A tyrosine on a short helix marks this site, with a proline and an isoleucine nearby and several aspartates bordering the patch. It belongs to a Lactobacillus protein annotated as containing a putative pyridoxamine 5'-phosphate oxidase domain.

Target sequence: MRFLNDDSTNNDFLDFVTDDIHNAVVSTVDKYDHPYAQVCDMLYHTDGKLYLMTKEGNELFNCIKRAPELVITASKGDGTMGSVGIALKGKAYIVDHKYQSEIFATNPYLNQIYASHLEEAKEYMHTIEVQLESGSIYDIRLNPIYQRKFQF

The starting binder was a helical miniprotein of 94 residues: MREMIEIIEELIEMLERILENGEDDPPDELKVVVDELERLADRLRDKDDDESFKKLKMAVRMLRHIINHNEFDTEALRKAVEILKEVLEKLKSS

Structure prediction before any mutation:
Amino acid sequence: MRFLNDDSTNNDFLDFVTDDIHNAVVSTVDKYDHPYAQVCDMLYHTDGKLYLMTKEGNELFNCIKRAPELVITASKGDGTMGSVGIALKGKAYIVDHKYQSEIFATNPYLNQIYASHLEEAKEYMHTIEVQLESGSIYDIRLNPIYQRKFQF
Amino acid sequence: MREMIEIIEELIEMLERILENGEDDPPDELKVVVDELERLADRLRDKDDDESFKKLKMAVRMLRHIINHNEFDTEALRKAVEILKEVLEKLKSS
């Protein structure tokens, strides 16, 4: 995993999120205003926006359709002094299949996952567009601990 | 390099045993295998073998997807094993 510093741009941070972290907990609210959380793949970013996918009609899809508020968090490393954490805050929208070609091109493992069902999957998988408001990194791999905030 | 090859061989054997057992849910051993494969991918990044690194990373992402999405897809697991065997062959021939 790469290191970020004070010279890192928002694009560098989002590259870290998609390429080095990749798996993160997405937190939202359900129709009863109770917390809902799910692990998702951090698939693509452009223009300061982050893109994920979800299956039409699953719980995450339904939560986002109802309310756009979303938090993303992850911790990666050995679970001790070798860990780095990120957090993101923003608003999420289901945007049909926007950037689906780019998502599959930059994440070729998805082609292997869906294999012979790829065209069917492309129909039922929807793009989540996360319009980011803020982000943070908390890097315990460094001494002193590196902390930084990003505004979008 | 020989040590890395032996570790990958052992991890492939573990994955093949997981496939043979025919379980409905990803066993805890799968997470251990994937964590070890990701550490090996990090070691390969420091070497001039981008193709092996990218393939190993692809396999890791496939396996983490299986673990995280609460559906144990043995077809995807078999494909990940095939990719790992390709990496192994390349490392042995280098």

All structures and binding changes were computed, not measured at the bench. Mutations are always in the binder, and three-letter names denote target residues unless marked as the binder's.

## Trial 1: Positions 57, 61 and 73

The first trial changed lysine 57 to glutamine, arginine 61 to tyrosine and aspartate 73 to valine. The arginine had hydrogen-bonded to the Asp19 backbone and rested against His22 and Tyr109; the lysine had grazed Asp19, and the aspartate Ile113. For this combination, predicted binding was lower than at the start. The tyrosine kept the arginine's contacts, while the other positions lost theirs. Removing positive charge near Asp19 may have hurt.

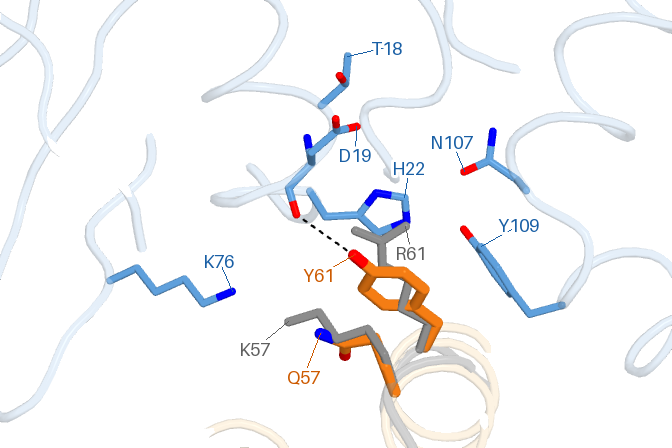
Arginine 61 to tyrosine and lysine 57 to glutamine near Asp19, His22 and Tyr109, with old side chains gray, new ones orange and target residues blue. Only one of the repeated predictions is pictured each time, with dashes for its possible hydrogen bonds; the description keeps to bonds found in a majority of the models.

## Trial 2: Positions 45, 61 and 69

Next came arginine 45 to glutamine, arginine 61 to lysine and histidine 69 to phenylalanine. Position 45 had brushed Met1, and position 69 Val39 and Asp41. The computed reading was a probable loss in affinity. The phenylalanine reached Met125, but the lysine missed the Asp19 backbone bond, suggesting that charge alone could not replace arginine.

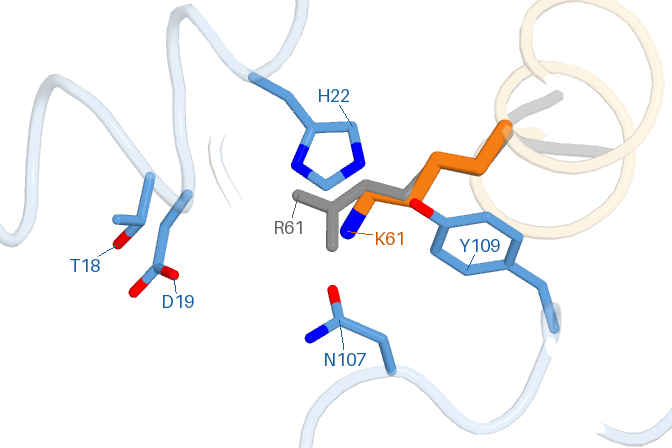
Arginine 61 to lysine beside Asp19, His22 and Tyr109.

## Trial 3: Positions 38, 68 and 79

This trial combined glutamate 38 to aspartate, asparagine 68 to aspartate and lysine 79 to glutamate. The old residues had met Lys76 (by a salt bridge), Val39 and Ala115, respectively. Predicted binding held steady. The salt bridge survived, and new peripheral contacts perhaps offset placing aspartate 68 near the like-charged Asp41.

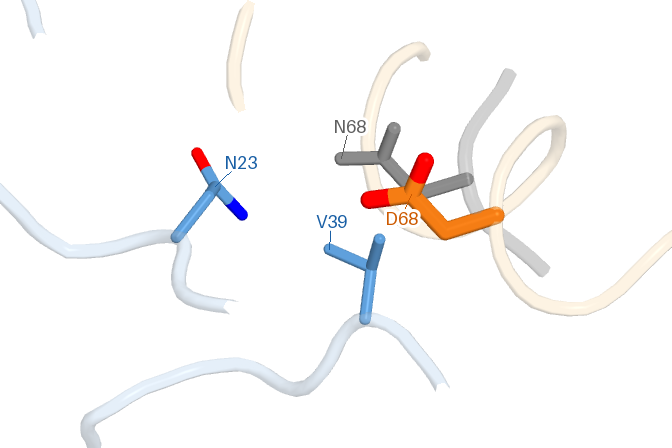
Asparagine 68 to aspartate near Asn23 and Val39.

## Trial 4: Position 76

A single mutation took alanine 76 to isoleucine, on the binder's fourth helix, where the alanine had scarcely reached Ile113. The variant's predicted affinity rose above the starting design's. The larger, branched side chain settled against Ile113, probably burying more hydrophobic surface. Elsewhere, the binder's Lys57 bonded to the Asp19 backbone, and its His69 took over an Asp41 hydrogen bond from its His65. This became the best design so far.

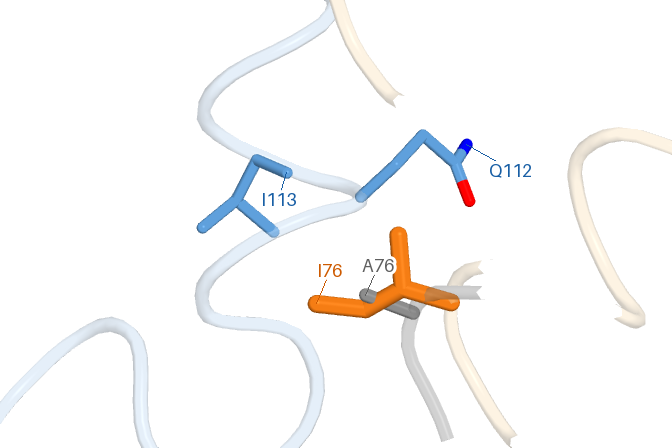
Alanine 76 to isoleucine beside Gln112 and Ile113.

## Trial 5: Position 64

Arginine 64 to tyrosine altered a third-helix residue that had only skimmed Asn23. Relative to the best design so far, modelled affinity was neither raised nor lowered. The ring made equally little contact, suggesting that this position contributed little.

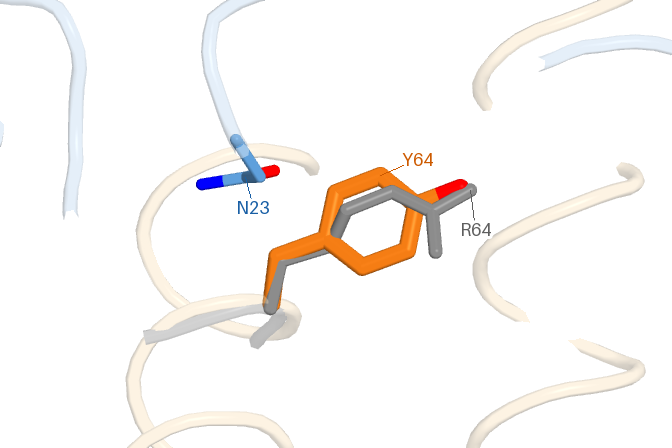
Arginine 64 to tyrosine near Asn23.

## Trial 6: Positions 45, 64 and 68

The mutations were arginine 45 to lysine, arginine 64 to phenylalanine and asparagine 68 to leucine. Arginine 45 had paired with Asp20, close to the like-charged Arg2; the others had bordered Asn23 and Val39. For this set, predicted binding was steady. The Asp20 salt bridge disappeared and the leucine shifted to Asn23, while a restored bond from the binder's His65 to Asp41 may have compensated.

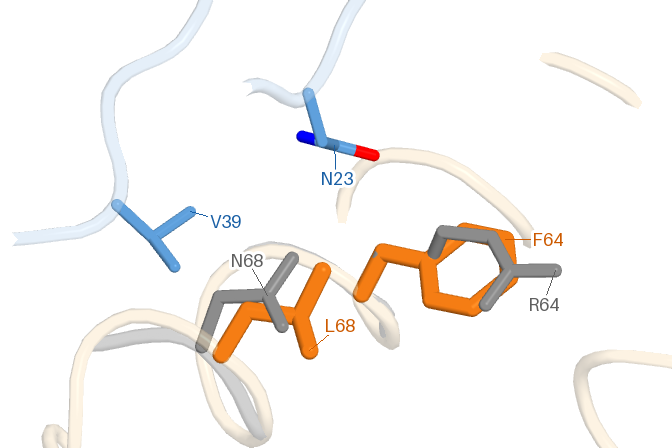
Asparagine 68 to leucine and arginine 64 to phenylalanine near Asn23 and Val39.

## Trial 7: Positions 38, 57 and 68

Glutamate 38 to glutamine, lysine 57 to leucine and asparagine 68 to glycine replaced partners of Lys76, the Asp19 backbone and Val39. The model pointed to a probable loss in affinity. All three contacts weakened or vanished, and glycine can also destabilize a helix, so no single cause stood out.

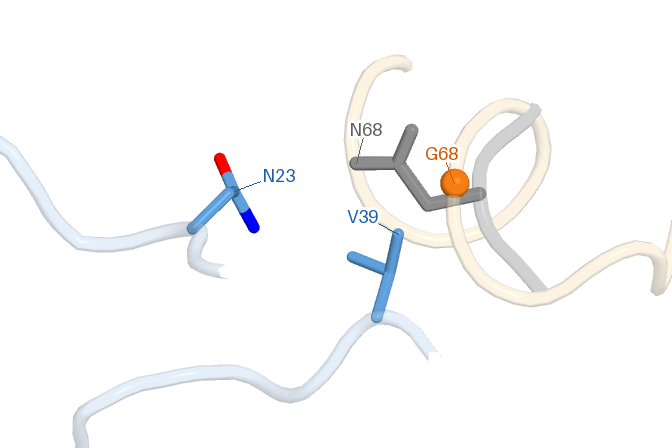
Asparagine 68 to glycine near Asn23 and Val39.

## Trial 8: Positions 45, 61 and 79

This trial changed arginine 45 to leucine, arginine 61 to lysine and lysine 79 to leucine. The arginines had held Asp20 and the Asp19 backbone; the lysine had brushed Gln112 and Ala115. Predicted binding deteriorated. Both arginine interactions were lost, as was the bond from the binder's Lys57, probably loosening its hold on this acidic edge.

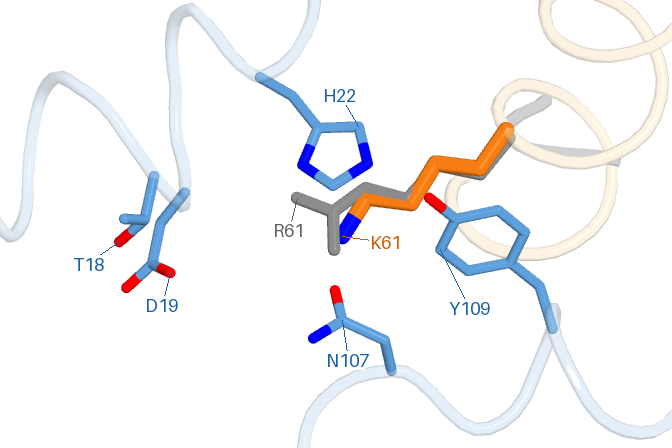
Arginine 61 to lysine near Asp19, His22 and Tyr109.

## Trial 9: Positions 61 and 76

Arginine 61 to glutamate accompanied isoleucine 76 to valine, altering contacts with Asp19, His22, Tyr109 and Ile113. The variant's predicted affinity sank far below that of the best design so far. Valine still met Ile113, but glutamate lost the backbone bond and approached Asp41, making charge reversal the likelier cause.

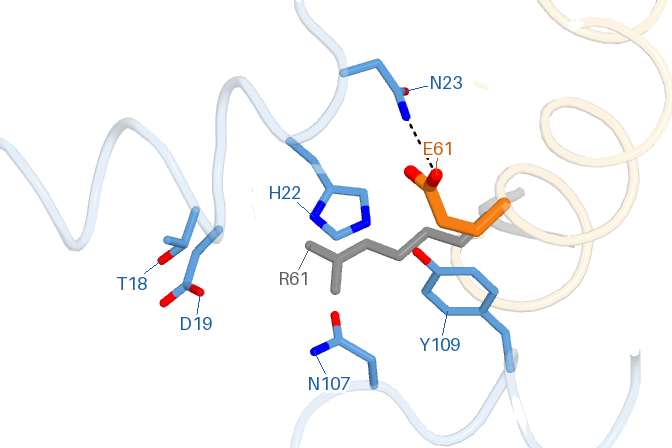
Arginine 61 to glutamate among Asp19, His22, Asn23 and Tyr109.

## Trial 10: Position 61

Arginine 61 to phenylalanine, alone, replaced the residue spanning Asp19, His22 and Tyr109. Modelled affinity was lowered. The ring lay against His22 and Tyr109 but offered neither a charge nor a hydrogen-bond donor for Asp19, so packing was apparently insufficient.

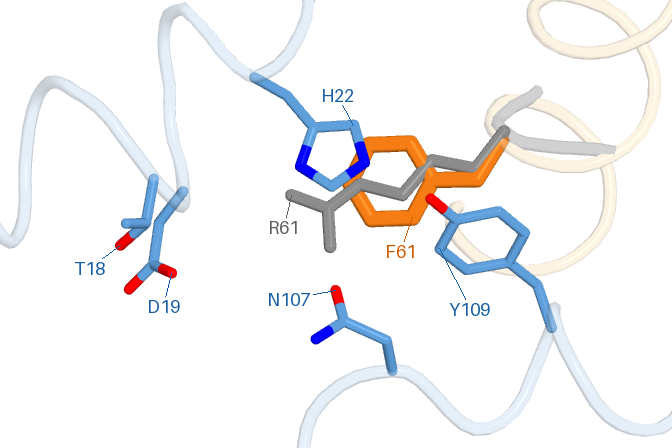
Arginine 61 to phenylalanine beside Asp19, His22 and Tyr109.

## Trial 11: Positions 61 and 64

Arginine 61 to glutamate was paired with arginine 64 to glutamine, affecting the Asp19 bond and a faint Asn23 contact. For this pair, predicted binding was much lower. The glutamate kept only Tyr109, losing Asp19 and His22, consistent with an acidic surface repelling a carboxylate.

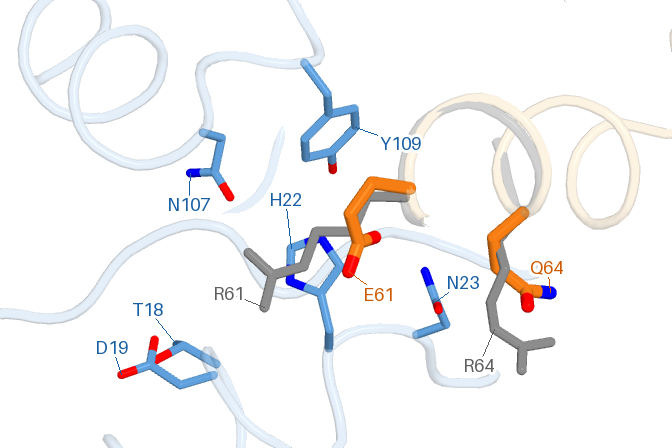
Arginine 61 to glutamate and arginine 64 to glutamine near Asp19, His22, Asn23 and Tyr109.

## Trial 12: Positions 62 and 64

Methionine 62 to threonine came with arginine 64 to asparagine. The methionine had lain across Gln112 and Ile113, the arginine near Asn23. The computed reading was a probable drop in affinity. Asparagine gained a hydrogen bond to Asn23, but threonine only grazed Tyr109 and Ile113, and was probably too short to replace methionine's packing.

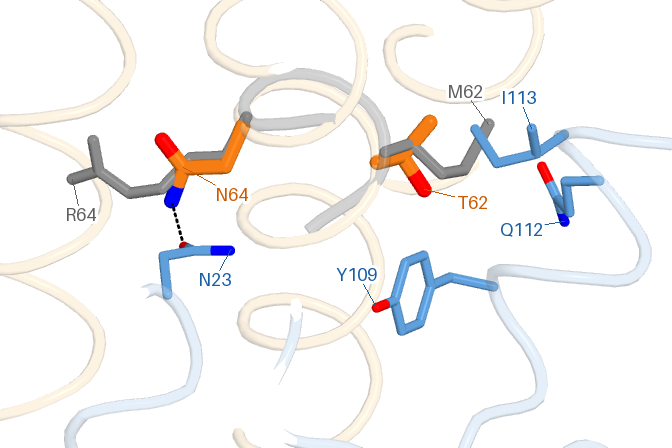
Methionine 62 to threonine and arginine 64 to asparagine near Asn23, Tyr109, Gln112 and Ile113.

## Trial 13: Positions 38 and 42

On the second helix, glutamate 38 to glutamine and aspartate 42 to proline changed the partner of Lys76 and a distant neighbor of Met1. Predicted binding worsened. The salt bridge and the Met1 contact were lost, and proline, lacking a backbone NH, may also have strained the helix.

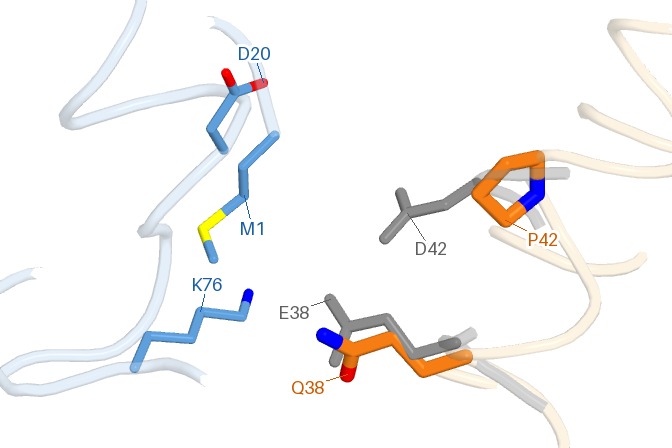
Glutamate 38 to glutamine and aspartate 42 to proline near Met1, Asp20 and Lys76.

## Trial 14: Position 61

Arginine 61 to histidine shortened the side chain that had reached the Asp19 backbone. The variant's predicted affinity fell below that of the best design so far. Histidine retained His22 and Tyr109 but not the bond, plausibly because it is shorter and mostly uncharged.

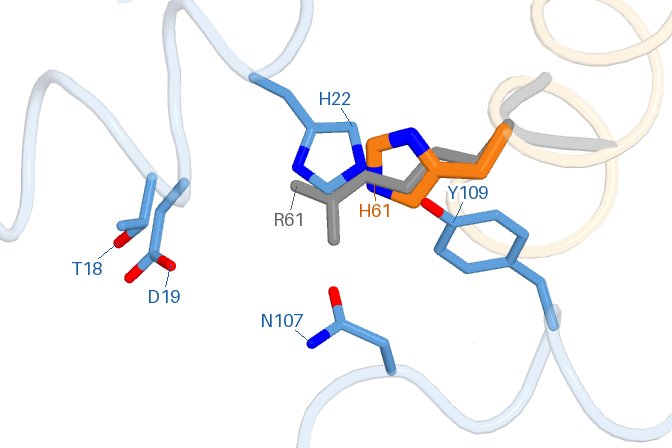
Arginine 61 to histidine beside Asp19, His22 and Tyr109.

## Trial 15: Positions 58 and 79

The mutations were methionine 58 to isoleucine and lysine 79 to arginine. The methionine had covered Pro108 and Tyr109, while the lysine had skimmed Gln112 and Ala115. Modelled affinity was raised. Isoleucine kept the packing, arginine bonded to the Gln112 backbone, and the binder's Ile83 came against Gln112. These gains may have outweighed lost bonds from the binder's Lys57 and His69. Both mutations were carried forward, their separate contributions unknown.

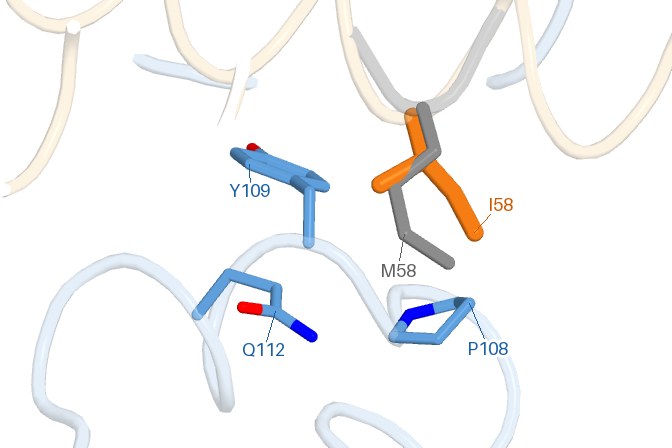
Methionine 58 to isoleucine near Pro108, Tyr109 and Gln112.

## Trial 16: Positions 65 and 83

Histidine 65 to phenylalanine and isoleucine 83 to alanine changed residues resting on Ile113 and Gln112, respectively. For this pair, predicted binding was level. Phenylalanine kept Ile113 while alanine lost Gln112; either both changes were minor or they cancelled.

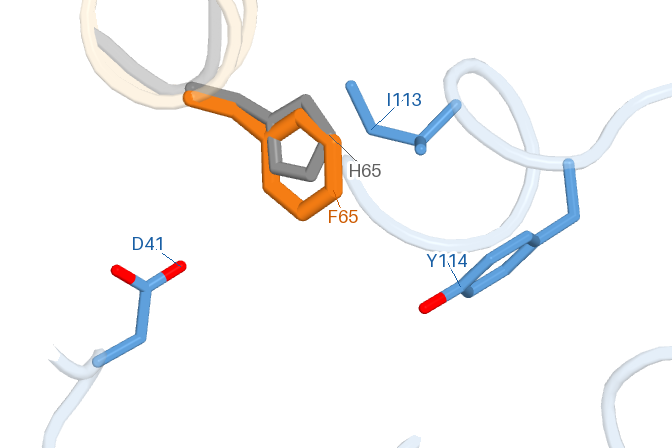
Histidine 65 to phenylalanine near Asp41, Ile113 and Tyr114.

## Trial 17: Positions 47, 57 and 65

This trial combined lysine 47 to leucine, lysine 57 to arginine and histidine 65 to tyrosine. The first had no lasting target contact, the second brushed Asp19, and the third lay against Ile113. The model indicated a probable gain in affinity. The contacts were unchanged and did not explain it, although a larger ring might cover Ile113 better. All three mutations were kept.

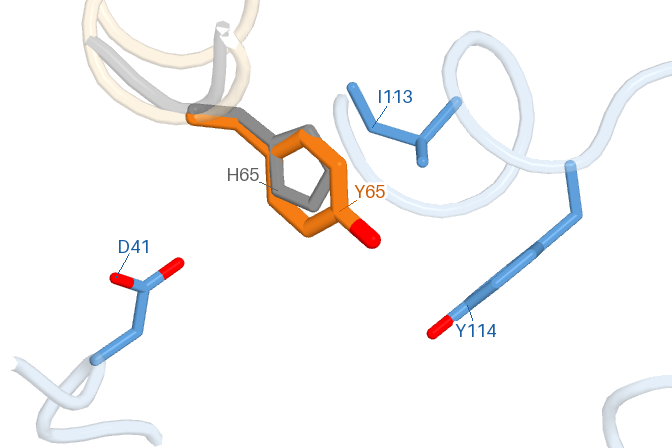
Histidine 65 to tyrosine near Asp41, Ile113 and Tyr114.

## Trial 18: Positions 38, 39 and 71

The mutations were glutamate 38 to aspartate, arginine 39 to lysine and glutamate 71 to methionine. Only the first had engaged the target, at Lys76. Predicted binding held steady. Aspartate preserved that salt bridge and lysine added another with Asp78, perhaps too exposed to matter.

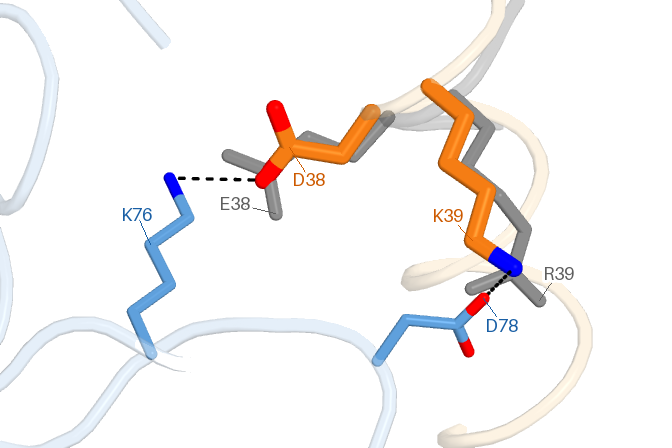
Glutamate 38 to aspartate and arginine 39 to lysine near Lys76 and Asp78.

## What the target wants

The best design overall came from trial 17 and carried the mutations of trials 4, 15 and 17. Its interface was confidently modelled, and its predicted binding was far better than at the start.

Final sequence: MREMIEIIEELIEMLERILENGEDDPPDELKVVVDELERLADRLRDLDDDESFKKLRIAVRMLRYIINHNEFDTEILRRAVEILKEVLEKLKSS

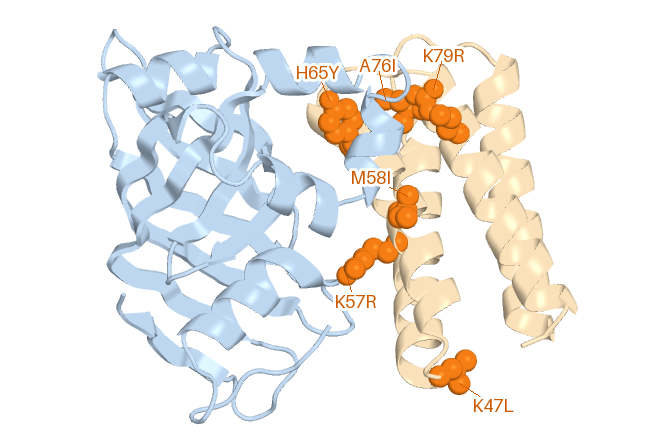
The final complex, with the target pale blue, the binder pale orange and side chains that differ from the start as orange spheres.

The predictions favored substantial nonpolar or aromatic side chains over the target's Pro108 to Ile113 stretch: the binder's Ile58, Met62, Tyr65 and Ile76, of which only Ile76 was tested alone. They also favored arginine at binder position 61, which combined positive charge, packing against His22 and Tyr109, and a bond to the Asp19 backbone. Around this core, the preferred design had arginine at 79 for the Gln112 backbone, arginine at 45 for Asp20, and an acid at 38 for Lys76, where aspartate also served. Position 64 appeared tolerant.

The predictions argued against replacing the binder's Arg61, above all with glutamate. Shrinking position 62, neutralizing position 38, and putting glycine or proline into the binder's helices also accompanied predicted losses, though always alongside other mutations.